The target is the ferredoxin subunit of anthranilate 1,2-dioxygenase from Bacteroidota.

Target sequence: MENFEDDDLEWHKVPVKIDESRNYVKALHVAGKKLCLIKEGDVLSVTSSRCPHAGADLTKGWCEEGKLVCPFHRHRFNLESGKGDEPQHNFIRIYPLKKEDGDFYVGIKKSLWNKIFG

Starting nanobody, numbered sequentially along the chain: AVQLQASGGGFVQPGGSLRLSCAASGFTIGIYSMGWFRQAPGKEREFVSAIGPRGSSTYYADSVKGRFTISRDNSKNTVYLQMNSLRAEDTATYYCAAASGIGGGRPFNIVYWGQGTQVTVSS

Predicted starting complex, target first:
């Protein structure tokens, strides 16, 4: 039987008001991490902020038809799978999101320390 | 009130087709992965298919790959499952679900479950 829940996640409230009326790519600081927040149409995505190719800041990139485009070398990443377009052979991390009681939360893996001590 | 209302089930002969719909109300599906699960009498609920929030990534259980197609229309707040070449072993109650991520190519951390719709494949 497949496991349908991941209890290795901690849910962190997004500490800023999410503008749902327009599209953007910007930095999101939560849980001590700099992440990339992307709004395109009705879809909101959160990714890692560093391009795996050359370490460029993805929060300075843009979104094209469900792909996050790195501003330095134009590497493209699928915002659902995190996979880079061929022939990049790379990927970025996609962070789970949920909305509860009007607030957005991002799921971040618990550290080994937090798993041991709570 | 949050609801996921599945519909489109019914009786069908082997080799036939059905299209399931799952309409969401009380929340917007756009940030969620959506999935279909099924449970036959006396069996554990099993994964059938999932689709990412943008519709560009799709996942299927091996037993349905090539026969079932998942799709979504965020403007209608609805997810679909087209089921072709149906077999007796596809008989089950089908449930849709909203999940906050796709781990290992499957939905994980289910946030909402829908009511089921019955699919019966019988000669």

Every structure and outcome here is a computational prediction, and none has been checked by experiment.

What happens when V111D puts an acid into the binder's CDR3?

The variant is a poorer predicted binder. V111 only grazes the target's K98, and although aspartate could in principle pair with that lysine, the complex is no longer modelled reliably. So light a contact does not explain the loss. The starting design is kept.

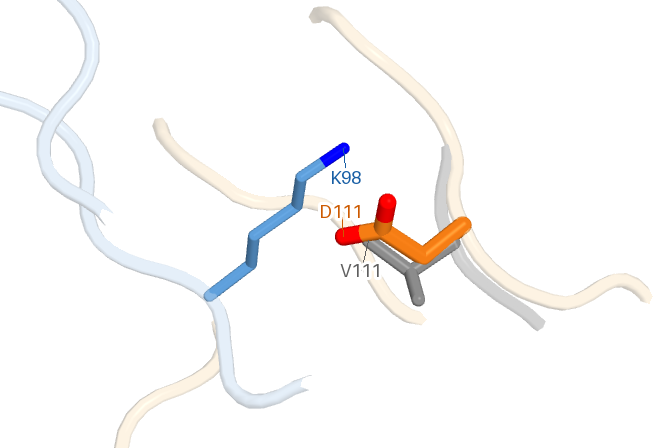
V111D beside the target's K98, with the old side chain in gray, the new one in orange and target residues in blue. In every panel, a dashed line is a polar contact in that particular model; the text follows the consensus of the predictions, so the two can differ.

How does G30Y/S100Q, which enlarges a residue in each of CDR1 and CDR3, compare?

It makes a poorer predicted binder, with no dependable placement on the target. The binder's G30 lightly touches target D42 and V43, while its S100 rests on target W11 and shares a backbone hydrogen bond with L97. Either larger residue might crowd its site, but their effects cannot be separated.

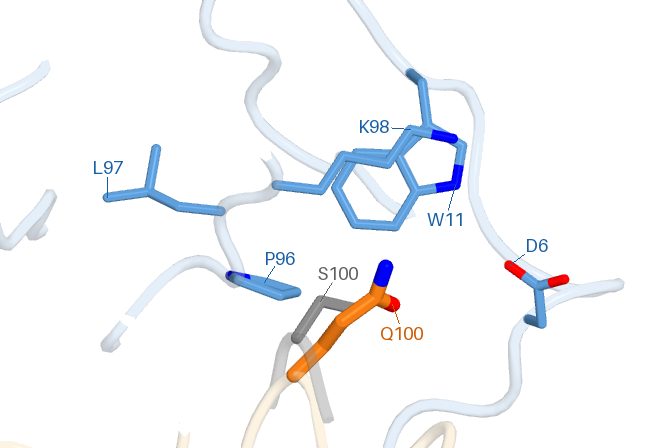
S100Q with the target's W11, P96 and L97.

What does Y32F, the removal of a hydroxyl from CDR1, do?

A poorer predicted binder results. Y32 lies against the target's K98 and hydrogen bonds to the backbone of K99. Phenylalanine keeps the ring but cannot make that bond, and the binder's position becomes uncertain, suggesting that the hydroxyl helps fix CDR1 against this strand.

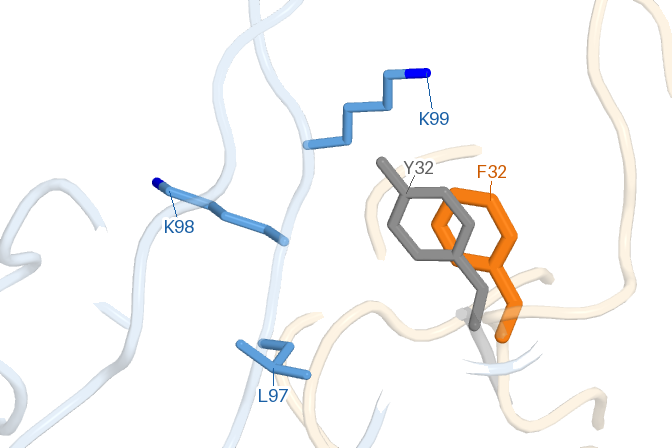
Y32F beside the target's L97, K98 and K99.

Does it matter if R106K exchanges one positive side chain for another in CDR3?

Predicted binding is about the same, and the change is not kept. R106 forms a salt bridge with the target's E2, whereas lysine finds no lasting partner. The binder's E44 also leaves target M1. These contacts at the tip of the target chain appear to contribute little.

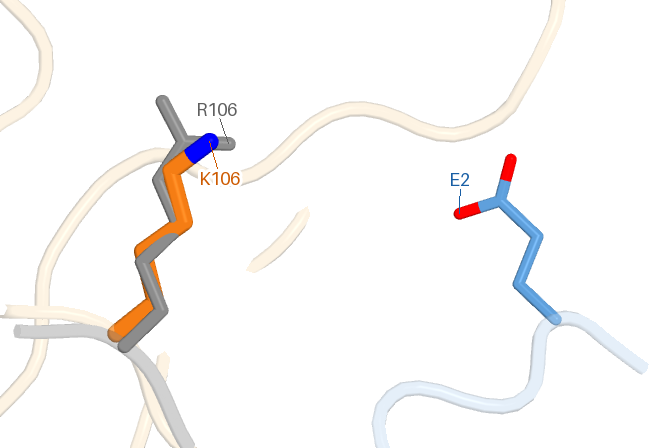
R106K near the target's E2.

What comes of trimming neighboring CDR3 residues with F108L/N109G?

The variant is a comparable predicted binder, so the starting design stays. F108 lies on the target's D6 and P96, and leucine retains only D6. N109 shares a backbone hydrogen bond with target F4, while glycine merely brushes F4 and D6. The binder also loses its R106 salt bridge and its E44 contact with target M1, but its S100 gains a hydrogen bond to the backbone of target L97, which may compensate.

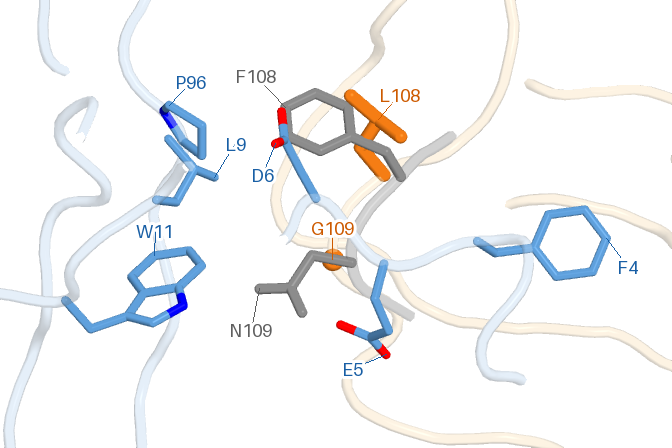
F108L/N109G with the target's F4, D6 and P96.

In CDR2, what is the effect of S56G?

This round gives a poorer predicted binder with no clear binding arrangement. S56 hydrogen bonds to the target's E80 through both backbone and side chain. Glycine removes the side chain and adds flexibility, which may loosen the stretch of CDR2 backbone that holds E80.

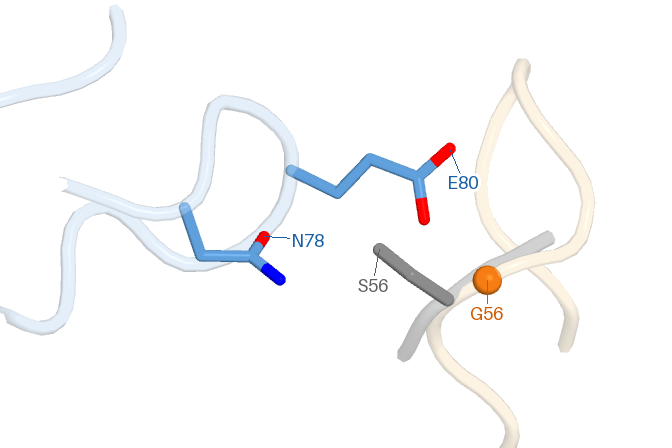
S56G beside the target's N78 and E80.

How does the design respond to I31E/G52H, changes in CDR1 and CDR2?

It becomes a poorer predicted binder and cannot be placed with confidence. I31 nestles among the target's L44, K98, K99 and F104, a largely greasy setting that probably suits glutamate badly despite the lysines. G52 just reaches target E80, where histidine may not fit. Either change could be responsible.

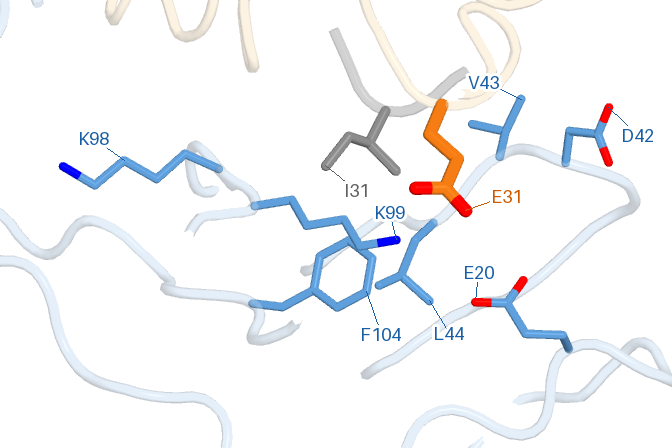
I31E among the target's L44, K98, K99 and F104.

What if P53H replaces the proline in CDR2?

The result is a poorer predicted binder. P53 sits against the target's E80, and with histidine no trustworthy complex emerges. Proline restricts the backbone, so it plausibly shapes the turn around E80 in a way that the bulkier, less constrained histidine does not.

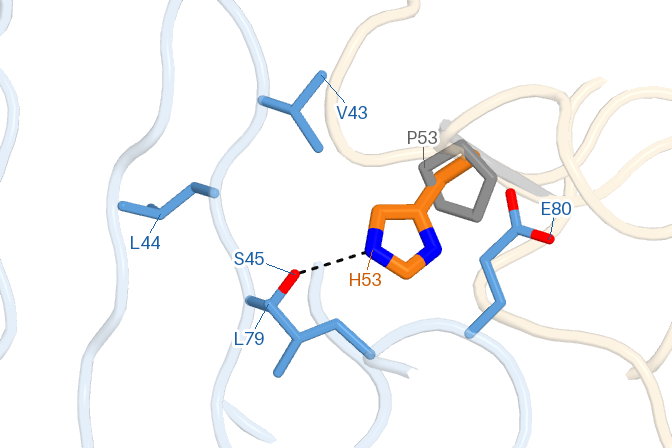
P53H with the target's V43, L79 and E80.

One position along, how does R54N fare?

It too is a poorer predicted binder, with an unresolved position on the target. R54 forms a salt bridge with target E40, hydrogen bonds to S45 and lies across V43, G66, L79 and E80, while its backbone bonds to E80. Asparagine is probably too short to fill this site.

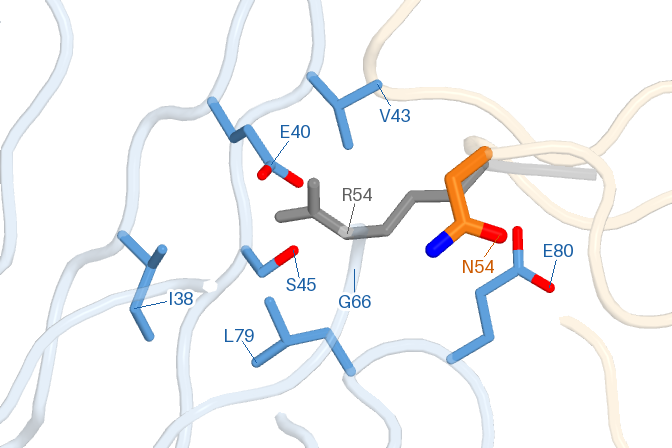
R54N among the target's E40, V43, S45, G66, L79 and E80.

What does adding a methyl group to CDR2 through G52A achieve?

It yields a poorer predicted binder that has no settled placement. G52 has only a glancing contact with target E80, so lost contact is an unlikely cause. Since the histidine variant also fares badly, the loop may need glycine's small size or backbone freedom here.

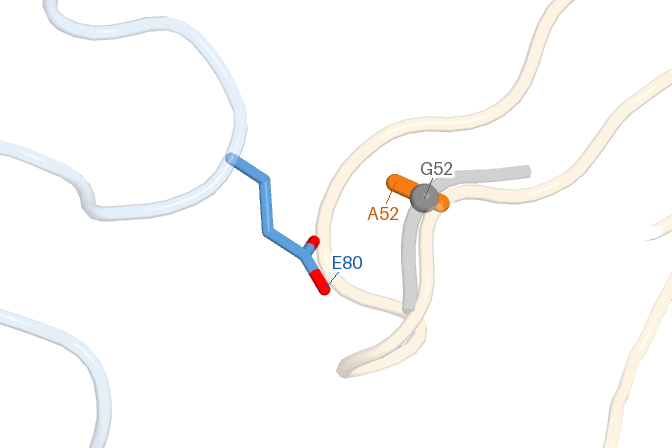
G52A beside the target's E80.

What happens when R54Y puts an aromatic ring into CDR2?

The variant is a better predicted binder and becomes the best design so far. Tyrosine gives up arginine's salt bridge to target E40 and hydrogen bond to S45, but it lies against E40, V43, G66, L79 and E80 and keeps the backbone bond to E80. The binder's N74 also gains packing and a hydrogen bond with target D42. Filling this partly nonpolar site seems to matter more than carrying a charge.

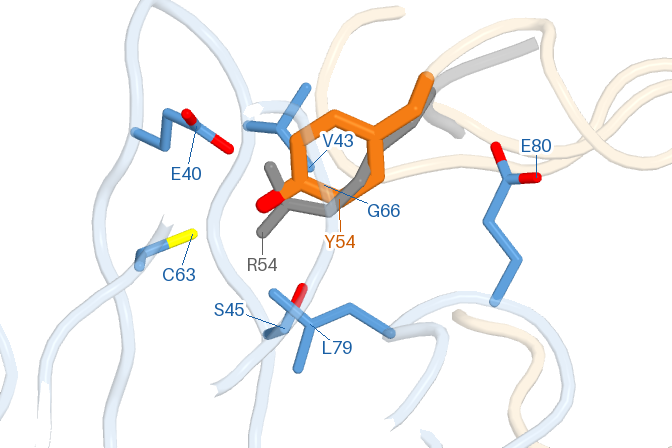
R54Y among the target's E40, V43, G66, L79 and E80.

With Y54 in place, what does G30S do in CDR1?

It produces a far better predicted binder and is carried forward. Where glycine only skims the target's D42 and V43, serine rests on D42 and hydrogen bonds to its backbone, while the binder's N74 lets go of D42. A small polar side chain appears to anchor CDR1 here, in a space that the tyrosine tried earlier may overfill.

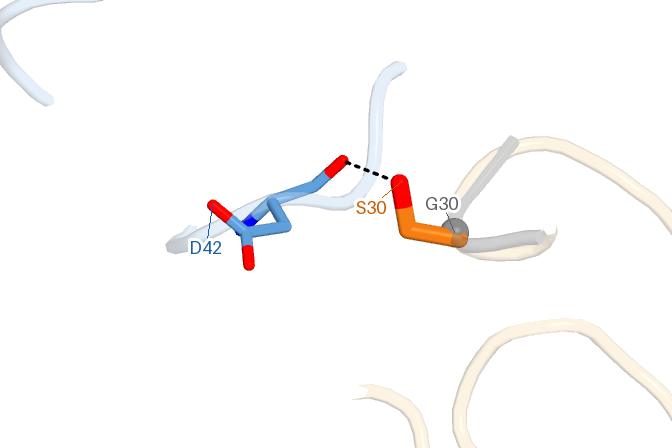
G30S beside the target's D42.

How does G55K/I110T, spanning CDR2 and CDR3, compare with the best design so far?

It is a far poorer predicted binder, and it sits differently on the target. K55 makes a salt bridge with target E65 in place of glycine's backbone bond to E80. I110 leans on target F4, whereas threonine only brushes E5 and D6. New contacts form, including a backbone bond from the binder's I102 to target E80, but its I31 pulls away from target K98, K99 and F104. Either change may drive the shift.

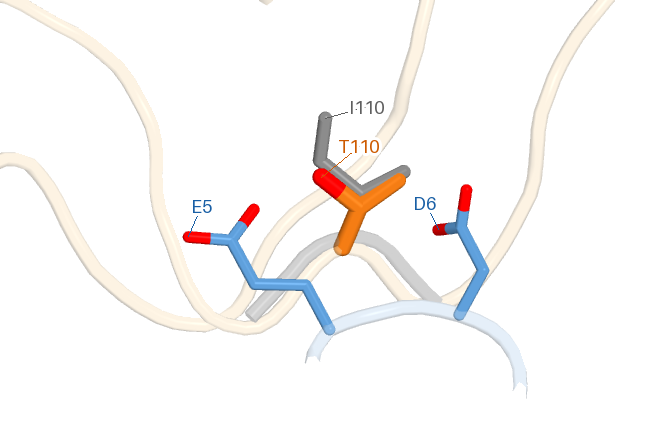
I110T near the target's E5 and D6, with the old binder laid onto the new pose.

What about G55E/F108P in the same two loops?

This pair gives a much poorer predicted binder, with no reliable model of the complex. The backbone of G55 bonds to target E80, which a glutamate might repel. F108 covers target D6, L9 and P96 in the best design so far, and proline both removes the aromatic ring and constrains CDR3. The round does not show which matters more.

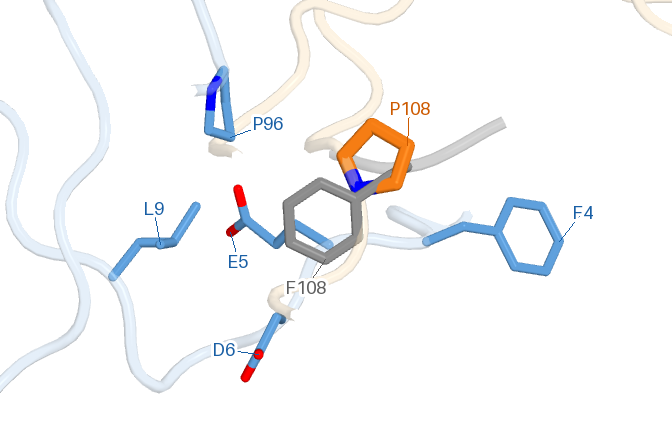
F108P near the target's D6, L9 and P96, with the variant laid onto the earlier design's pose.

What follows from S56K/F108M, again in CDR2 and CDR3?

A better predicted binder emerges, and both changes join S30 and Y54 in the best design so far. K56 loses serine's side-chain bond to target E80 but keeps the backbone bond and reaches E65, in an acidic area that should suit lysine. M108 settles on target F4 instead of D6, L9 and P96, and the binder's I31 loses touch with target K99. Neither change is tested alone, so the gain belongs to the pair.

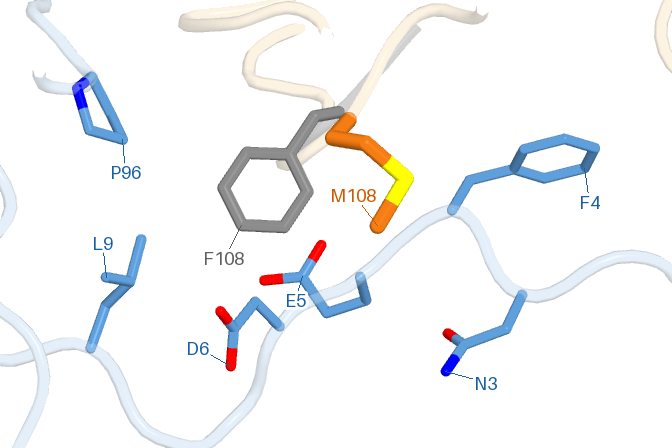
F108M with the target's F4, D6, L9 and P96.

What is the effect of I110S, a smaller and more polar residue in CDR3?

The design becomes a far poorer predicted binder. Isoleucine presses against the target's F4, while serine holds no stable contact. The backbone bond between the binder's S100 and target L97 disappears, and its Y54 moves a hydrogen bond from target E40 to S45. Hydrophobic packing on F4 therefore seems to steady the wider interface.

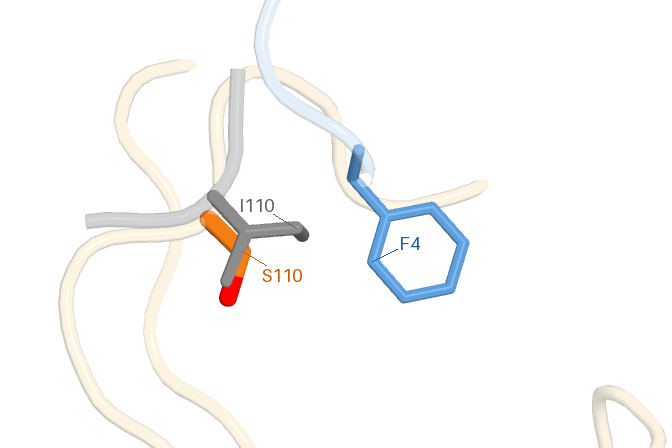
I110S beside the target's F4.

How does CDR2 take the adjacent changes Y54F/G55S?

The outcome is a far poorer predicted binder whose placement is in doubt. Phenylalanine cannot make the hydrogen bond that Y54 now offers target E40, and serine may distort the turn where G55 bonds to target E80. Every variant that replaces G55 does much worse, but each carries a second change, so its role remains an inference.

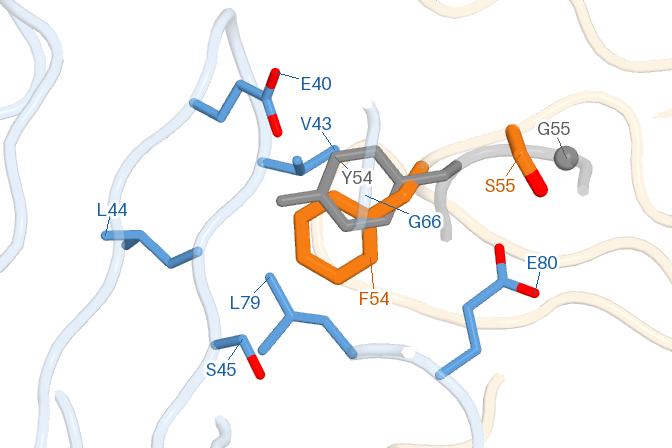
Y54F/G55S among the target's E40, V43, G66, L79 and E80.

What does S57N/V111E, placing an amide in CDR2 and an acid in CDR3, bring?

It makes a much poorer predicted binder and is set aside. N57 keeps serine's bond to target N78 and its packing and backbone bond with E80, but loses the side-chain bond to E80. E111 forms a salt bridge with target K98, which valine hardly reaches. Meanwhile the binder's K56 and S100 lose their backbone bonds to target E80 and L97, respectively, and its Y54 switches its hydrogen bond from target E40 to S45. These losses may outweigh the salt bridge, though neither change can be singled out.

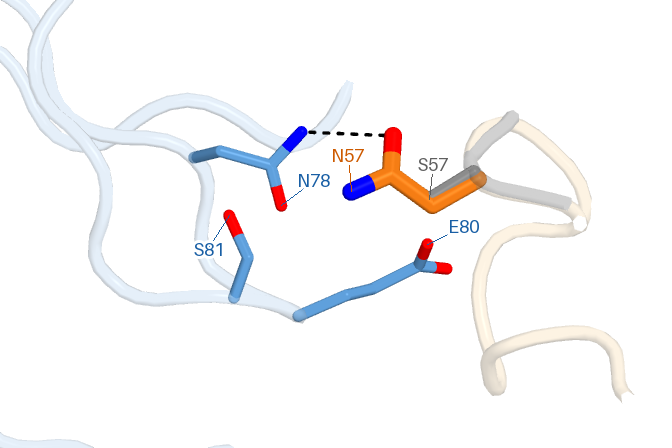
S57N with the target's N78, E80 and S81.

The best design overall carries G30S/R54Y/S56K/F108M. It is a far better predicted binder than the start, with a confidently modelled interface.

Final sequence: AVQLQASGGGFVQPGGSLRLSCAASGFTISIYSMGWFRQAPGKEREFVSAIGPYGKSTYYADSVKGRFTISRDNSKNTVYLQMNSLRAEDTATYYCAAASGIGGGRPMNIVYWGQGTQVTVSS

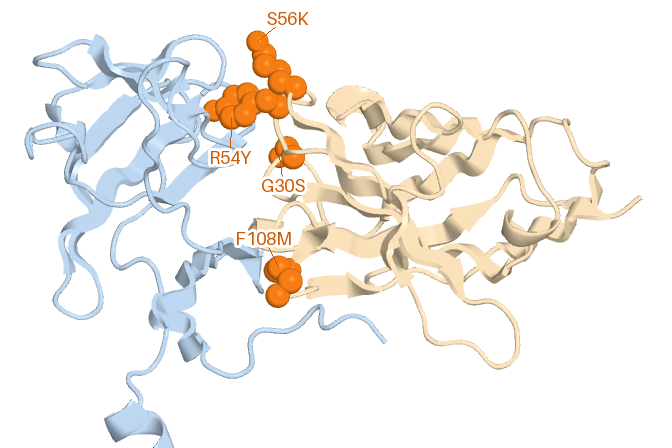
The final complex, with the target in pale blue, the binder in pale orange and the side chains of G30S/R54Y/S56K/F108M as orange spheres.

The predictions favor a binder whose CDR2 wraps the target's E80 in backbone hydrogen bonds from positions 54 to 57. That loop does best with G52 and P53, and probably G55 and S57, left intact. Position 54 wants a large side chain, with tyrosine the best tried, to cover target V43, G66 and L79 and reach E40. Lysine at 56 is favored together with methionine at 108.

In CDR1, the predictions favor a small hydrogen-bonding serine at 30 for target D42, a tyrosine at 32 for the backbone of target K99, and probably a hydrophobic residue at 31 for target L44 and F104. In CDR3, they favor hydrophobic I110, which gathers around target F4 with the binder's F37, F47, M108 and W113, and a backbone bond from S100 to target L97. The R106 salt bridge appears dispensable.

The changes to avoid are added bulk at binder position 52, a short side chain at 54, glycine at 56, a small polar residue at 110 and an acid at 111. New salt bridges bring no predicted gain in the variants that also lose established packing or backbone bonds.